# A nanobody against a tail fiber assembly protein

The starting design was a 121-residue nanobody, modelled with all three CDRs and part of its framework against a tail fiber assembly protein from Enterobacteriaceae.

Target: MINFKKFTSYTPDEDKSELVEAGVVFLRDENGNDWYECQKFFHENTIKIVYDSDNIVVSISNDVSTLWPVGASVAEIEILPEGVDINGNWMFDGKNVVERVRTADELKAMAESRRTG

Starting nanobody: QVQLVESGGGLVQAGGSLRLSCAASGFPVFAAIIYWYRQAPGKEREWVAAINAIFDDTRYADSVKGRFTISRDNAKNTVYLQMNSLKPEDTAVYYCNVRLYRSFSGPEDYWGQGTQVTVSA

Structure prediction before any mutation:
Amino acid sequence: MINFKKFTSYTPDEDKSELVEAGVVFLRDENGNDWYECQKFFHENTIKIVYDSDNIVVSISNDVSTLWPVGASVAEIEILPEGVDINGNWMFDGKNVVERVRTADELKAMAESRRTG
Amino acid sequence: QVQLVESGGGLVQAGGSLRLSCAASGFPVFAAIIYWYRQAPGKEREWVAAINAIFDDTRYADSVKGRFTISRDNAKNTVYLQMNSLKPEDTAVYYCNVRLYRSFSGPEDYWGQGTQVTVSA
Repeated sequence: MINFKKFTSYTPDEDKSELVEAGVVFLRDENGNDWYECQKFFHENTIKIVYDSDNIVVSISNDVSTLWPVGASVAEIEILPEGVDINGNWMFDGKNVVERVRTADELKAMAESRRTG
Repeated sequence: QVQLVESGGGLVQAGGSLRLSCAASGFPVFAAIIYWYRQAPGKEREWVAAINAIFDDTRYADSVKGRFTISRDNAKNTVYLQMNSLKPEDTAVYYCNVRLYRSFSGPEDYWGQGTQVTVSA
């Protein structure tokens, strides 16, 4: 299963200096895989997700080139649950997208927000 | 200002060839990922081919693999789609699209106006 973790910005080698001068922002994952190069490993028409450091799903697309995983991770998944959104209600458990488990304090805060807002 | 202008469309018999051009301005094609999409009447727009100039990589939809070739000419700031062995099913308006990765806030997305390709039986 494709899962590239913890992309951050970096300065590429001199052979890409012209691209940097043209304004291209370079990202690499925790293992040094460049974002633009690793896009070719994702399958066509599959589901791609971006998830943050708390494993919260923040983006979903079937076109990996639309994703921008700065400070985040990208995975390819087989099944997208019905009703999934990118509003903080869903997380990645390492294999599947699942509903976010919330603490009692978080549930209380959410109930308060709905009444006032 | 980013601008993409497609040209080279036309009427061709099945089995024939066309070369589409996407002339770009406002950014260098060597610093971009550029796509060809197509849209037939009554259908959704579909991806056809991509050239990732950043890592010199090309990709193709299964329906066009082996028949279409995407390429670029940096001096003319132009991307091409060479379409061979054309079929009536290839009839569509062809669009070029660019994604630019020059901002930490995410990719910028621009579209051309399209060029018509018609393949007669």

Numbering is sequential along each chain and follows no antibody scheme. In CDR1, F30 lay against the target's E18, L19 and A22. In CDR2, I54 and F55 gathered around target Y36. In CDR3, R99 formed a salt bridge with target D63, while Y101 leaned on target Y36 and W68 and hydrogen-bonded to the backbone of V25 and S65.

All structures and outcomes were computed, not measured, with binding judged from the modelled interface. Each step made swaps in the nanobody and was compared with the baseline, the best design up to then.

## The surface between target Y36 and W68

The first step, F55G+Y101H+F104Y, underperformed the baseline badly in silico. Glycine removed the ring that had covered target K16, D34, Y36 and E37, and histidine offered a smaller, more polar ring at 101. No reliable pose emerged, so the new contacts were unknown.

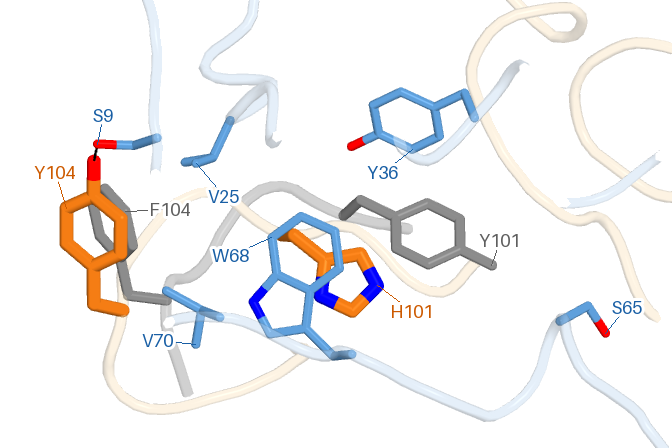
Y101→H and F104→Y near target V25, Y36, S65 and W68, with old side chains gray, new ones orange and target residues blue. Throughout, dashed lines are the polar contacts of just the one model drawn; a bond that most other predictions lack is treated as absent in the text.

R99E+Y101K also underperformed by a wide margin. The model could not place it with confidence, but glutamate would have set a negative charge where arginine had paired with target D63, and lysine had no flat face to offer Y36 and W68.

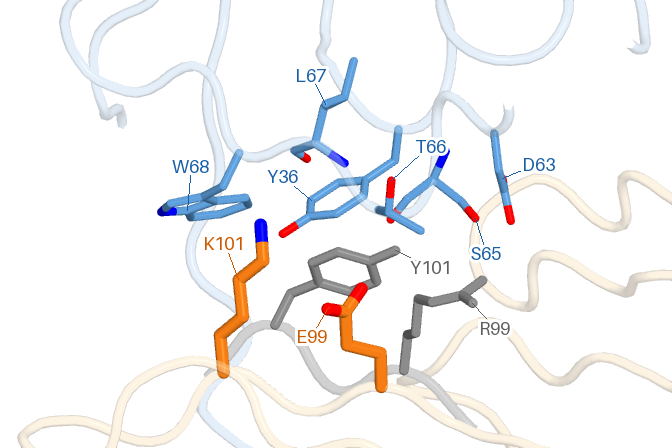
R99→E and Y101→K, laid onto the earlier pose, with target Y36, D63, S65 and W68.

F55Y+G106I performed about level with the baseline and was not kept. Y55 preserved the phenylalanine's packing and added a hydrogen bond to target D34, while I106, like the glycine, only grazed W68. Binder R59 gained a salt bridge to target E44, but binder N52 lost its bond to the Y36 backbone.

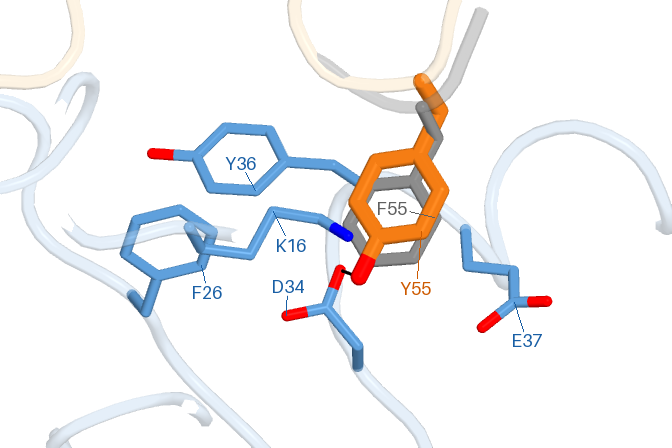
F55→Y beside target K16, D34, Y36 and E37.

With A31G+Y35L+Y101L, the design underperformed severely and had no dependable pose. A31 had made little contact, but both tyrosines had hydrogen-bonded to target S65, which a leucine side chain cannot do.

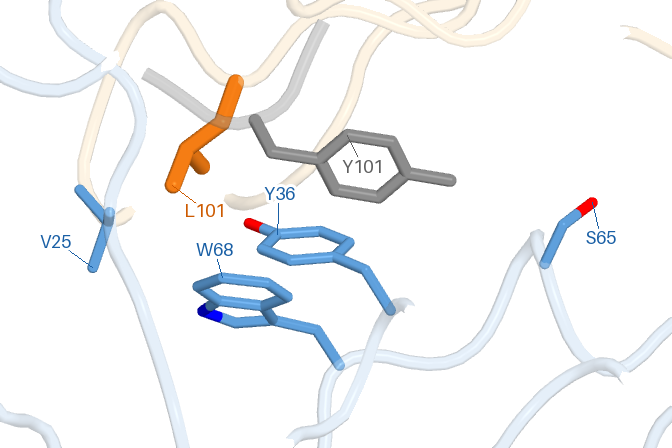
Y101→L, laid onto the earlier pose, with target V25, Y36, S65 and W68.

Next came I54Y+Y101W+R102L, which heavily underperformed. I54 had nestled against target L19, F26 and Y36, and R102 against G23. Larger rings at 54 and 101 may have crowded the site, though the pose was too uncertain to tell.

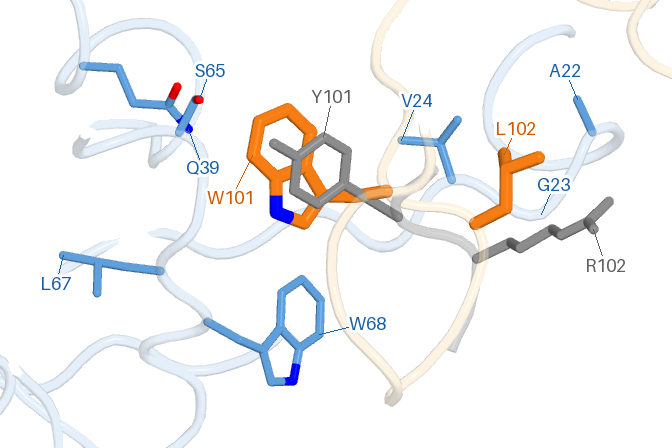
Y101→W and R102→L near target G23, V24, S65 and W68.

## CDR2 and the flanking loops

N52L+F55L roughly matched the baseline in silico and was set aside. L52 gave up the asparagine's bond to the target Y36 backbone and found no steady partner. L55 held Y36 and E37, exchanging K16 and D34 for K40, which also formed a salt bridge with binder D57. Position 55 apparently did not require a ring.

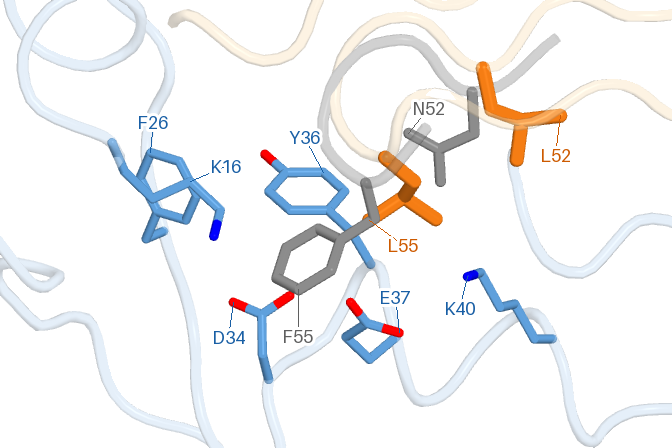
N52→L and F55→L with target D34, Y36, E37 and K40.

I54Y+S103F underperformed sharply, leaving no trustworthy pose. S103 had only brushed target V25 and W68. Tyrosine at 54 had now featured in two poor designs, hinting at limited room beside target L19 and F26, although it was never tested alone.

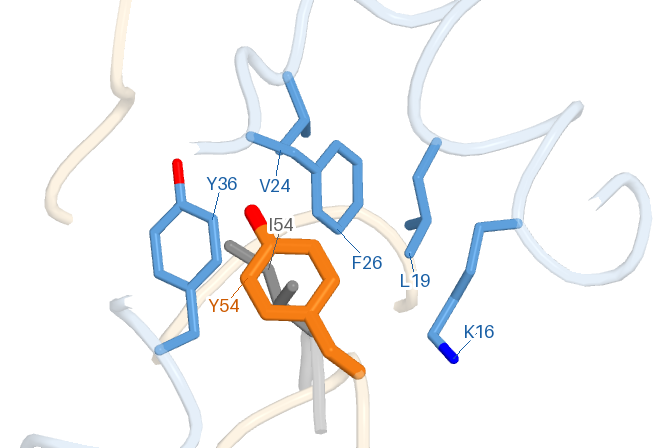
I54→Y among target L19, V24, F26 and Y36.

Y101L+R102S+G106V likewise underperformed by a long way. Its placement was unresolved, but it had surrendered the tyrosine's ring and hydroxyl and shortened the side chain lying on target G23. Valine may also have restricted a loop conformation that glycine allowed.

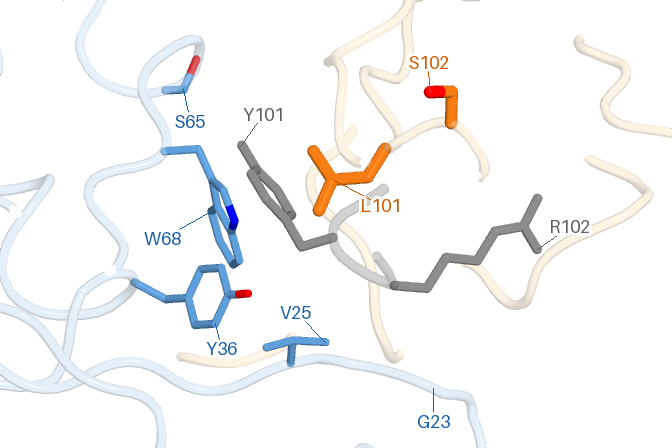
Y101→L and R102→S, laid onto the earlier pose, with target G23, Y36 and W68.

The pair I33T+S105N plainly underperformed. I33 had only skimmed target Y36 and Q39, and S105 was just within reach of W68. These faint contacts did not explain the result, and the variant gave no firm pose.

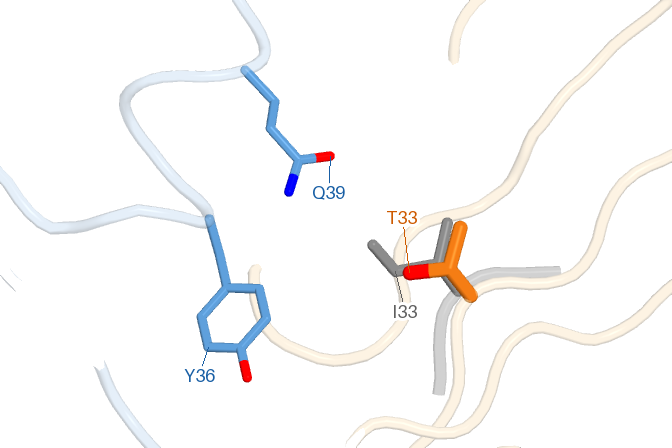
I33→T beside target Y36 and Q39.

A31N+Y101F+F104L greatly underperformed, again without a credible pose. Phenylalanine kept the ring at 101 but lacked the hydroxyl to reach the target S65 backbone. That loss might have mattered, as might the new polar group at 31 or the removal of F104's ring from target S9 and V25.

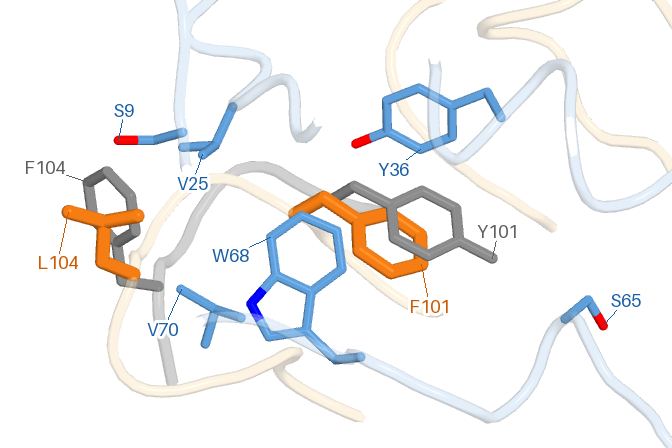
Y101→F and F104→L near target S9, V25, Y36 and S65.

F55L+Y101L clearly underperformed too, and its contacts could not be assigned. Since L55 had been tolerated alongside L52, suspicion fell on L101, which offered target Y36, W68 and S65 neither a flat surface nor a polar tip.

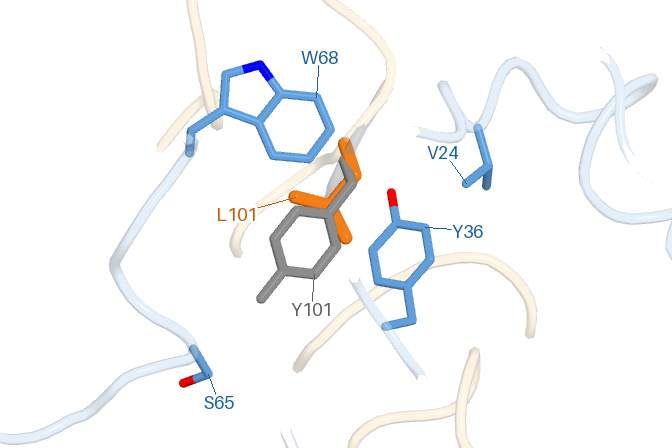
Y101→L with target V24, Y36, S65 and W68.

## CDR3 and the patch around target Q39

Y101R+F104I outperformed the starting design by a large margin in silico and became the baseline. R101 kept the main-chain bond to target V25, packed on Y36 and W68, and bonded to the backbone of L67 as well as S65. Arginine's flat, hydrogen-donating end plausibly stood in for tyrosine. I104 retained the backbone bond to W68 but moved its packing from S9 and V25 to V70. Binder I33 settled onto target Y36, while binder Y35 lost its bond to S65 and P107 its contact with W68. Neither swap could be credited alone.

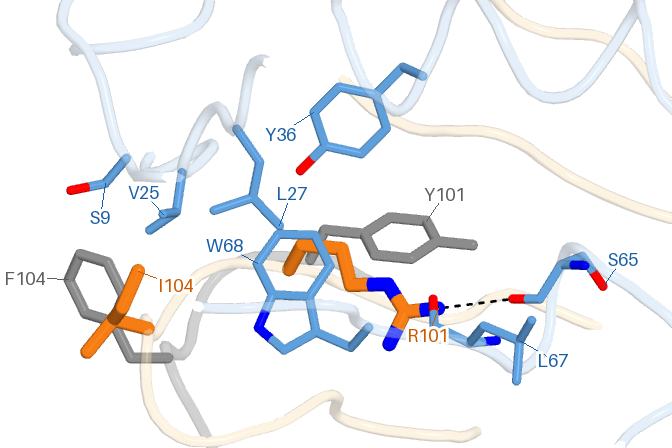
Y101→R and F104→I with target V25, Y36, S65, L67 and W68.

On that background, I33Y+F55Y+R101Y outperformed the baseline and replaced it. Y33 extended the isoleucine's contact with target Y36 to Q39 and S65, hydrogen-bonding to Q39, and Y55 bonded to D34. Restoring Y101 gave up the bond to L67, so arginine was evidently dispensable. Binder Y35 and P107 recovered their lost contacts and P28 met target A22, while binder Y37 and N52 lost hydrogen bonds. Because Y55 had earlier been part of a neutral step, Y33 was a likely contributor, though an unproven one.

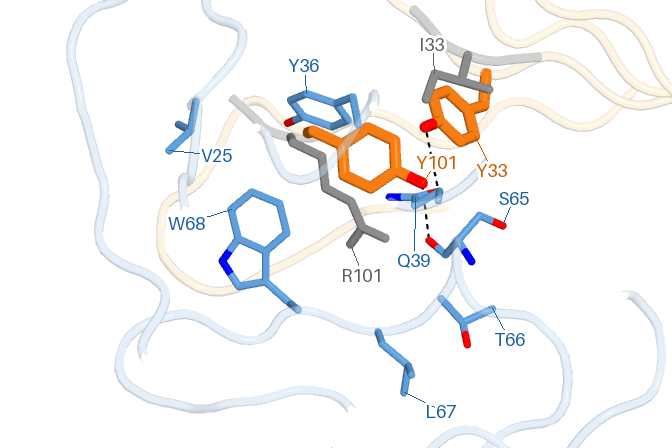
I33→Y and R101→Y near target Y36, Q39, S65 and W68.

Y55M+R102Y outperformed that design in turn and was carried forward. M55 gave up the bond to target D34 but kept Y36 and E37 and reached K40, perhaps because its flexible chain suited the aliphatic stems of those charged residues. Y102 covered target V24 as well as G23, a nonpolar patch that a ring could suit.

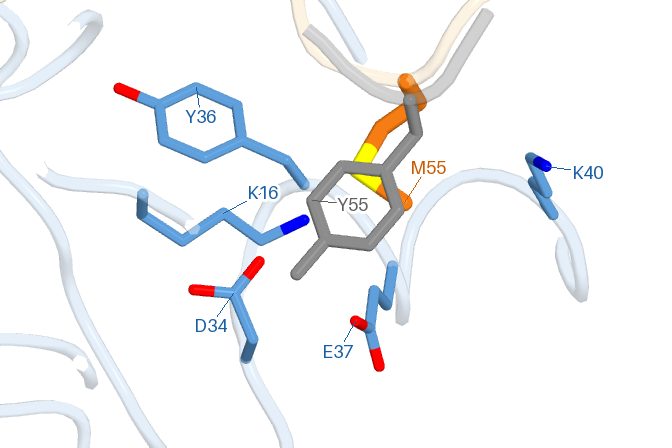
Y55→M beside target D34, Y36, E37 and K40.

P28E+Y33M underperformed the new baseline. E28 left target A22 and made no lasting contact. M33 held Y36 but lost Q39 and S65, consistent with a role for the tyrosine's reach and hydroxyl. Binder F30 picked up A22, while I54 slipped off target L19.

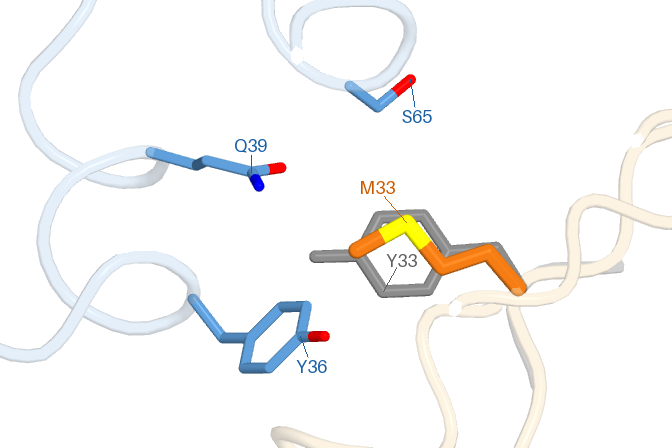
Y33→M with target Y36, Q39 and S65.

Y101H+Y102R+I104P underperformed drastically. The main-chain bonds to target V25 and W68 survived, but H101 no longer bonded to the S65 backbone, R102 lost V24, and P104 lost V70. Binder R99 also released target D63 and S65. New salt bridges from binder R59 and K65, to target D63 and E44 respectively, apparently did not compensate.

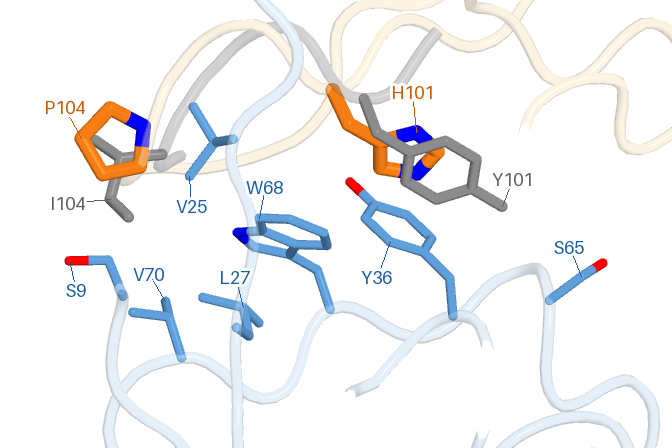
Y101→H and I104→P near target Y36, S65, W68 and V70.

## The whole interface

The best design carried I33Y+F55M+R102Y+F104I relative to the start, which it far outperformed in silico, and its predicted interface was confident.

Final nanobody: QVQLVESGGGLVQAGGSLRLSCAASGFPVFAAYIYWYRQAPGKEREWVAAINAIMDDTRYADSVKGRFTISRDNAKNTVYLQMNSLKPEDTAVYYCNVRLYYSISGPEDYWGQGTQVTVSA

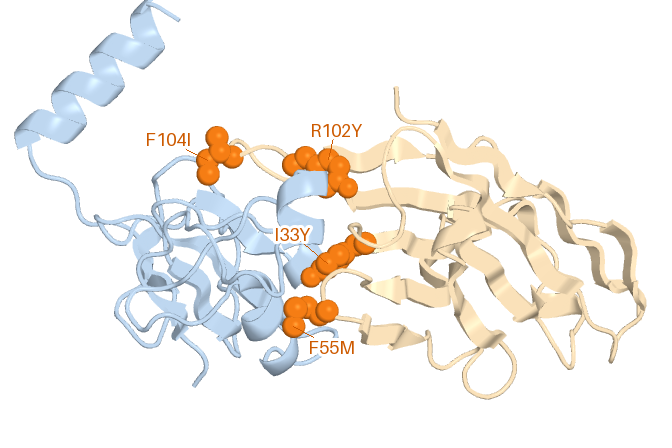
The final complex, with the target pale blue, the nanobody pale orange and side chains that differ from the start as orange spheres.

The predictions favored a binder centered on target Y36, S65 and W68. Position 101 did best with a long side chain ending in a flat, hydrogen-donating group, tyrosine or arginine, that reached the S65 backbone. Around it, they favored tyrosine at 33 for target Q39, tyrosine at 35 for S65, and arginine at 99 for D63. Nonpolar packing completed the interface, with isoleucine at 54 against target L19 and Y36, methionine at the more tolerant position 55, tyrosine at 102 over G23 and V24, and isoleucine at 104 on V70.

They argued against histidine, leucine, lysine, phenylalanine or tryptophan at 101, an acid at 99, tyrosine at 54 and proline at 104. Every swap came with others, so these preferences remained inferences from combinations.